A nanobody against the ribosomal silencing factor RsfS

A histidine, set in a beta strand among hydrophobic side chains, marks the site this nanobody faces on the ribosomal silencing factor RsfS from Chlamydiota. Every structure and binding outcome here is computed, and none is measured.

Target sequence: MSNRDLNYLNLIAQAIFDKKGYNILALDVRGLSSITDYVVIAEGSVDRHVMALARCIEEELRKRDLKPLYREGGKVGDWVVLDYGFVMVHLFQPGVREKYCLEELWQEAKIVDLSIQV

Starting nanobody: QVQLVESGGGSVQAGGSLRLSCAASGNTRLIWTYGWFRQAPGKEREGVAALNRFFDKTYYADSVKGRFTVSLDNAKNTVYLQMNSLKPEDTALYYCAAERGLGYIGVDDQDKYSYWGQGTQVTVSA

Computed backbone of the complex, before any changes:
């Protein structure tokens, strides 16, 4: 993983943390998937919180001239995806993670050691 | 938005082969699972095959294992169902389906698929 990629992952995680997102996880999926290199997953408590997390991430990355390739929200705002190509950011309300039984997905991926300023 | 269009259906004698295609368009990078389903006249729709493109894993109904193969061409955004050793029981309208789910979505989970094609007919004569 390049220092540039790690810096972007830390920036995303920091934006989520600063806006009180939780259960923040970054996964290195290189060699497991051809879709993207990294996945960042986090939770907000309600639909408006999830949308606020997404906006905070977009604002921070825009300062570095990075815009998502695609932005997709769930119809009820319970799941937002920001696709930056090299990283996909998935933001959920709590019940959504359980509905999709994500446990098997995580078992094969390597966890990225993030540096968040507390 | 994802749109799915099936093609490749037709008539074939038992023991023959067909390859179905499902062309996907729109925000296809967000699709993690493709599925093939079928519905014979007077029967409920049933799952045939599923492909998780994130991990390149495939799942099959017991009735088609060893005869059918699902695959994905990422460059063309096209999912295929190769059907070999066809039987009259395989006669059905075949549907392509897709979903953004991050977890396991198999052949028994048709209610979890949000995007569906209109179907292509496969008819297998004895």
């Amino acid at each position: 993983m390049s220092n540039r990629d790690l810096n972007y992952l830390n920036l995303i995680a920091q934006a989520i943390f600063d806006k009180k997102g939780y259960n923040i996880l970054a996964l290195d999926v290189r060699g497991l998937s051809s879709i993207t290199d990294y996945v960042v997953i986090a939770e907000g408590s309600v639909d408006r919180h999830v949308m606020a997390l997404a906006r905070c991430i977009e604002e921070e990355l825009r300062k570095r001239d990075l815009k998502p390739l695609y932005r997709e929200g769930g119809k009820v705002g319970d799941w937002v995806v920001l696709d930056y190509g090299f990283v996909m950011v998935h933001l959920f309300q709590p019940g959504v993670r359980e509905k999709y039984c994500l446990e098997e997905l995580w078992q094969e991926a390597k966890i990225v050691d993030l540096s968040i300023q507390v | 938005q994802v749109q799915l269009v099936e093609s490749g259906g037709g008539s074939v004698q038992a023991g023959g082969s067909l390859r179905l295609s499902c062309a996907a368009s729109g925000n296809t990078r967000l699709i993690w699972t493709y599925g093939w389903f079928r519905q014979a006249p007077g029967k409920e729709r049933e799952g045939v095959a599923a492909l998780n493109r994130f991990f390149d894993k495939t799942y099959y109904a017991d009735s088609v294992k060893g005869r059918f193969t699902v695959s994905l061409d990422n460059a063309k955004n096209t999912v295929y169902l190769q059907m070999n050793s066809l039987k009259p029981e395989d006669t059905a309208l075949y549907y392509c389906a897709a979903e953004r789910g991050l977890g396991y979505i198999g052949v028994d989970d048709q209610d979890k698929y949000s995007y569906w094609g209109q179907g292509t007919q496969v008819t297998v004569s004895a």

Residues are numbered sequentially along each chain, not by an antibody scheme. Each mutant is made from and compared with the incumbent, the best nanobody so far.

1. What does L30P do in CDR1? Prediction: Affinity is lower. Binder L30 rests against target strand residues E72 and V81, and with proline the nanobody has no reliable placement. Proline may lose that packing or constrain the loop unfavorably in this background.

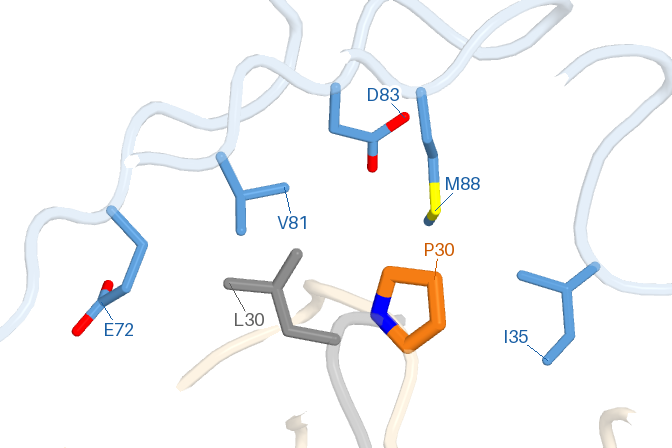
L30P overlaid on the earlier pose near target E72 and V81, with the old side chain gray, the new one orange and target residues blue. Only one of the repeated predictions is pictured each time, with dashes for its possible hydrogen bonds; the discussion ignores those that don't recur across predictions.

2. How does F54L+L102A+G103L fare across CDR2 and CDR3? Prediction: This mutant has lower affinity. In the incumbent, binder F54 lies against target V29, S33, I35, V39 and L105, while binder L102 meets target W79, H90, F92 and L102. Shrinking both may cost hydrophobic contact, although the mutant's pose is uncertain.

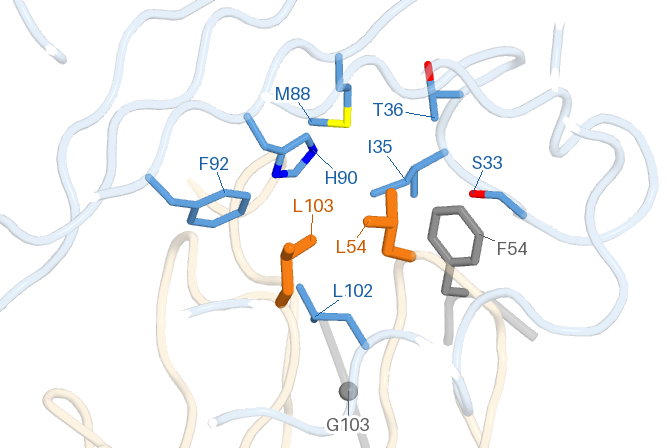
F54L and G103L with target I35, H90 and L102.

3. What follows from K57Y+G101R+G103S? Prediction: Affinity comes out lower. Binder K57 in CDR2 forms a salt bridge with target E108, which tyrosine cannot replace, and both CDR3 glycines only graze the surface around target Y100. No dependable pose emerges to show which substitution matters.

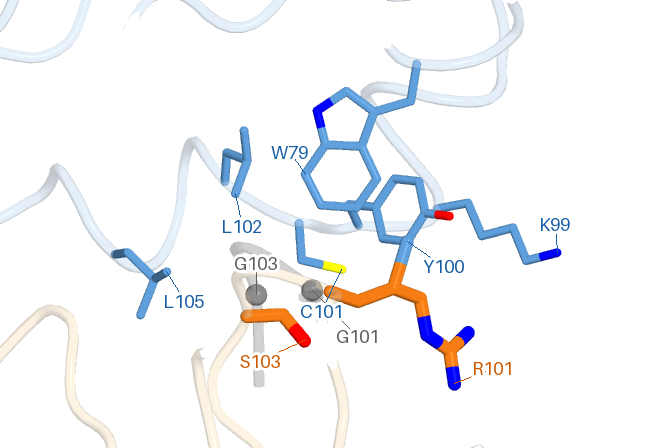
G101R and G103S near target W79, Y100 and C101.

4. What is the effect of F54Y+F55R+L102F? Prediction: Lower affinity, with the binding geometry unresolved. Binder F55 in CDR2 contacts target L32 and L105, a greasy setting that may suit arginine poorly. The other substitutions enlarge side chains already touching the target, so they could also contribute.

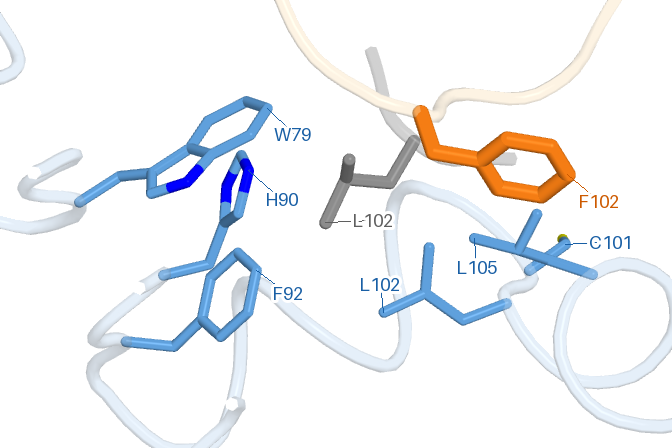
L102F overlaid on the earlier pose beside target W79, H90 and F92.

5. What about F54Y alone? Prediction: Affinity is lower than the incumbent's. The substitution adds a hydroxyl to a ring lying against target I35 and V39, and the mutant cannot be placed with confidence. Burying a hydroxyl is costly without a partner, which this background may not bring within reach.

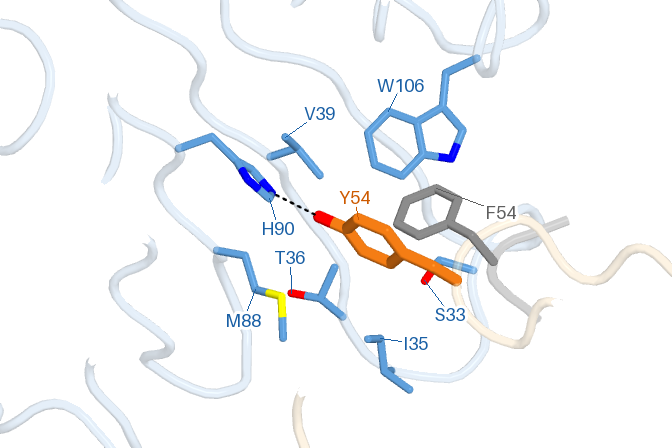
F54Y among target I35, V39, M88 and H90.

6. How does L30P+F54Y+G103L compare? Prediction: Affinity is higher, and this mutant becomes the incumbent. The pose shifts. Binder Y54 keeps the backbone hydrogen bond to target S33, nestles among I35, T36, V39, M88, H90 and W106, and hydrogen-bonds to H90. Binder position 30 trades target E72 and V81 for Y70, while L103 packs against target W79, Y100 and L102, where glycine made little contact. Binder R53 gains a backbone hydrogen bond with target S34, and binder K57 loses its salt bridge. Since L30P and F54Y each lower predicted affinity alone, the substitutions appear to depend on one another.

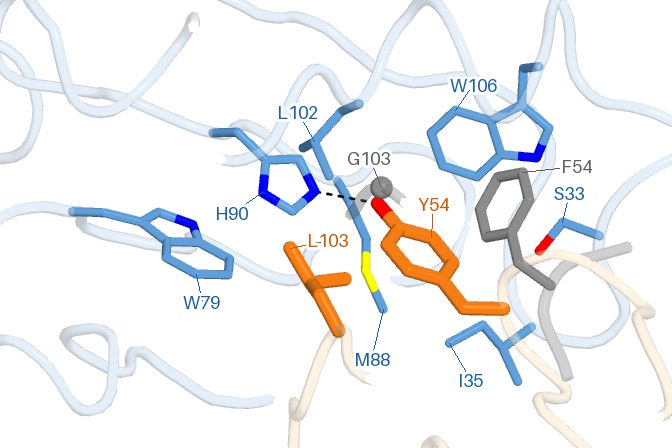
F54Y and G103L with target S33, W79, H90 and W106.

7. What happens with P30M+R53L+E99D, which spans all three CDRs? Prediction: Affinity is far lower, and no clear pose remains. Binder P30 sits against target Y70, and binder R53 against target I35, while binder E99 has no persistent contact. Disturbed packing or altered loop shape could be responsible.

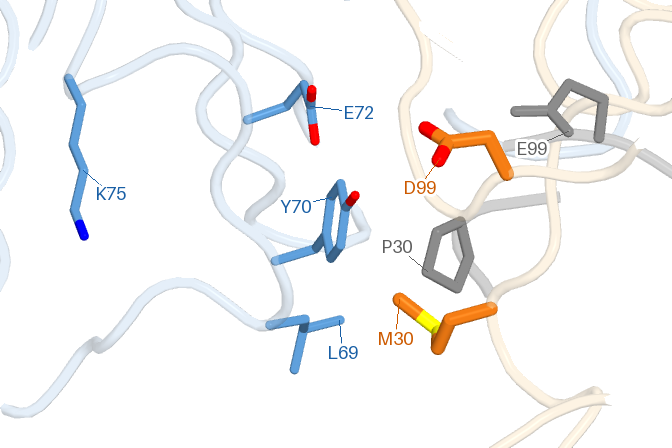
P30M and E99D near target L69, Y70 and E72.

8. Where does F55L+L102A+I105L land? Prediction: At higher affinity, so all three substitutions carry forward. Binder L55 touches target L105 and W106 just as phenylalanine does, and binder positions 102 and 105 in CDR3 make no lasting contact before or after. Binder W32 gains a hydrogen bond to target Y70, but contacts at the substituted positions do not explain the gain.

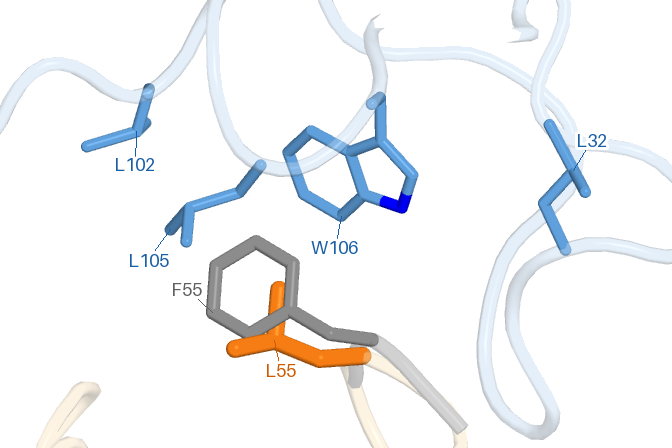
F55L beside target L32, L105 and W106.

9. What does Y54H+D56S+G101S do? Prediction: Affinity is much lower, with no trustworthy pose. Histidine probably fills less of the pocket around binder Y54, and serine may not keep the hydrogen bond from CDR2 residue D56 to target S34. Binder G101 only brushes target W79, so it has little contact to lose.

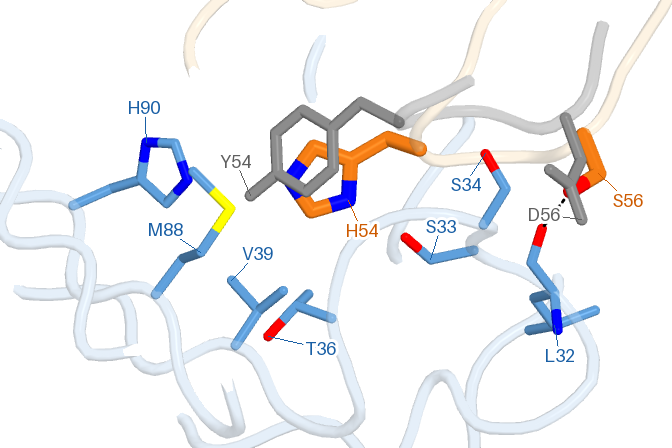
Y54H and D56S with target S33, S34 and H90.

10. How does R53L+Y54V+G101F turn out? Prediction: This mutant has far lower affinity and an uncertain placement. Valine lacks both the ring of binder Y54 and the hydroxyl that bonds to target H90. That is a plausible cause, though changing binder R53 beside target I35 or adding bulk in CDR3 may also matter.

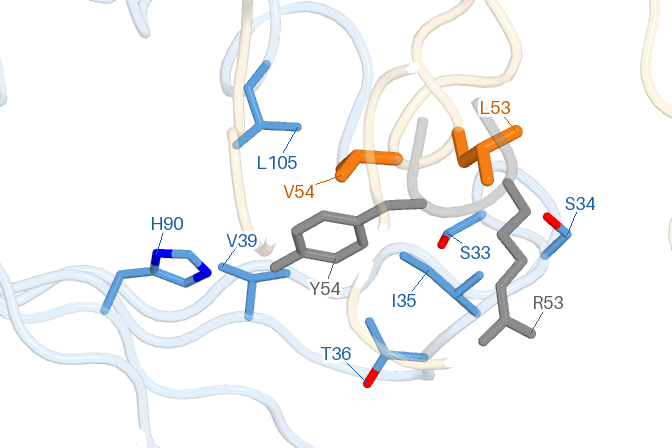
Y54V and R53L near target S34, I35 and H90.

11. What if P30L restores the original CDR1 residue? Prediction: Affinity is lower, so proline stays. Leucine still touches target Y70, but the hydrogen bond from binder W32 to that tyrosine disappears. Proline may hold the loop in a shape that suits the shifted pose, despite its cost in the starting design.

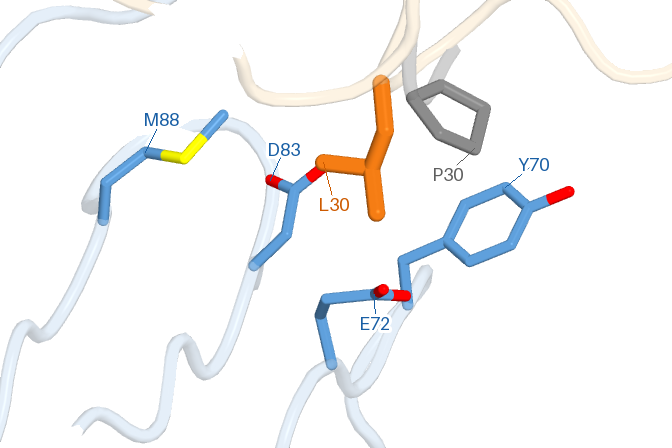
P30L beside target Y70 and E72.

12. What does G101L do in CDR3? Prediction: Affinity is far higher, making this the incumbent. Where glycine only skims target W79, leucine lies against target Y70 and E72. Binder W32 also gains contact with target H90, while binder R29 loses a hydrogen bond to the target G85 backbone and binder L103 leaves target W79. The added packing over the strand seems to outweigh those losses.

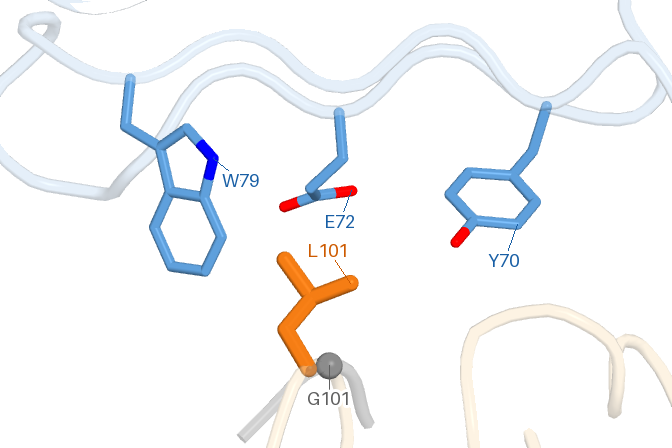
G101L with target Y70, E72 and W79.

13. What comes of R29Y+R100K+L103P? Prediction: Much lower affinity, without a settled pose. Binder R29 in CDR1 forms a salt bridge with target D83 and a hydrogen bond to the I35 backbone. In CDR3, R100 pairs with target E72, and L103 meets target helix residues L102 and L105. Tyrosine removes a charge, lysine changes the pairing geometry and proline restricts the backbone, but their effects cannot be separated.

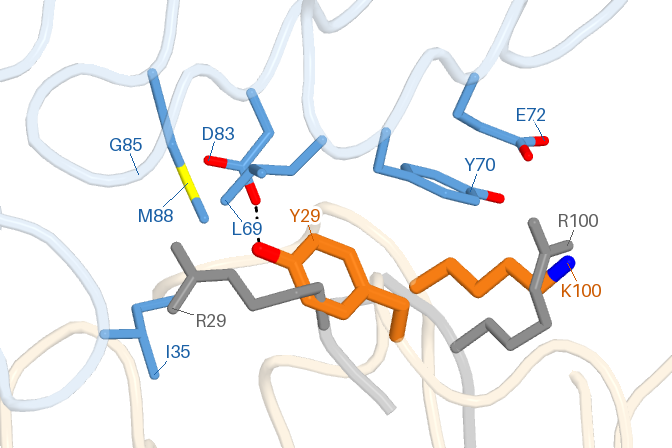
R29Y and R100K near target I35, E72 and D83.

14. How does Y54W fare? Prediction: Affinity is far lower. Tryptophan still contacts target I35, T36, V39 and M88, but loses the hydrogen bonds to S33 and H90 and the packing against H90 and W106. Binder L55, N74 and L103 also lose contacts with target W106, S34 and L102, respectively. The larger ring probably fits poorly enough to unsettle the wider interface.

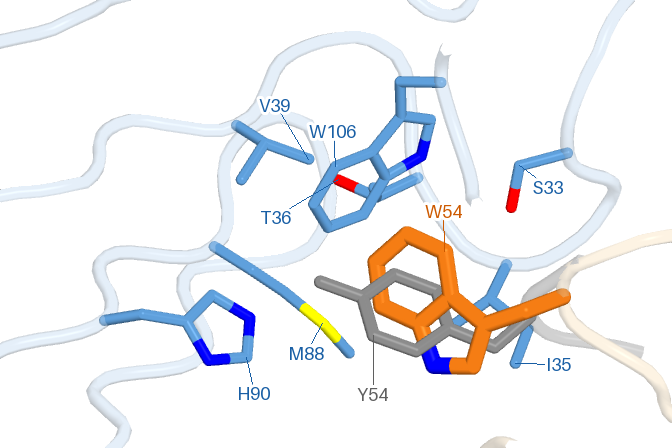
Y54W among target I35, M88, H90 and W106.

15. What is the effect of Y54R? Prediction: Affinity comes out far lower, and the pose is undetermined. A flexible, charged chain replaces the ring that bonds to target H90, and it is probably ill suited to hydrophobic neighbors such as target I35, V39 and M88.

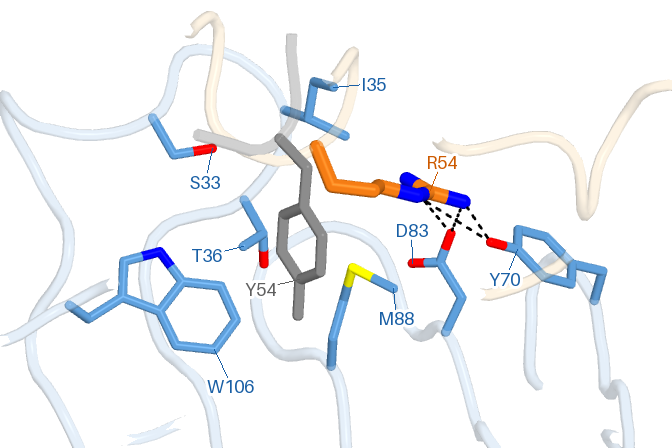
Y54R with target I35, D83 and M88.

The best design overall is mutant 12, which carries L30P+F54Y+F55L+G101L+L102A+G103L+I105L. Its predicted affinity is far higher than the starting nanobody's, and its interface is modelled with confidence.

Final nanobody: QVQLVESGGGSVQAGGSLRLSCAASGNTRPIWTYGWFRQAPGKEREGVAALNRYLDKTYYADSVKGRFTVSLDNAKNTVYLQMNSLKPEDTALYYCAAERLALYLGVDDQDKYSYWGQGTQVTVSA

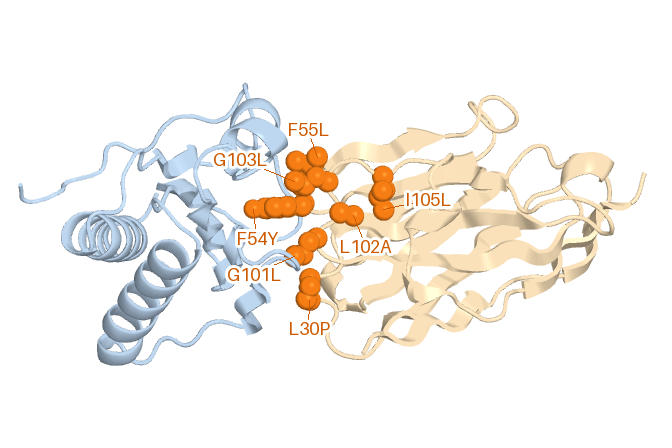
The final complex, with the target pale blue, the binder pale orange and side chains that differ from the start as orange spheres.

What does this target want from a binder? In the final pose, the predictions favor tyrosine at binder position 54, with its ring among hydrophobic target residues and a hydrogen bond to target H90. They also favor proline at 30 and leucine at 101, both against target Y70. Leucines at binder positions 55 and 103 cover the patch around target L105, although neither is tested alone.

Polar contacts complete the modelled interface. Binder R29 and R100 pair with target D83 and E72, respectively, and binder W32 hydrogen-bonds to target Y70 while packing against W79, V81 and H90. Binder R53, D56 and framework N74 hold the target loop at S34.

The predictions argue against tryptophan or arginine at binder position 54. Less directly, they disfavor smaller residues there and combinations that replace the interface arginines. These preferences depend on context: P30 and Y54 each lower predicted affinity alone in the starting nanobody, yet both are favored once the pose shifts.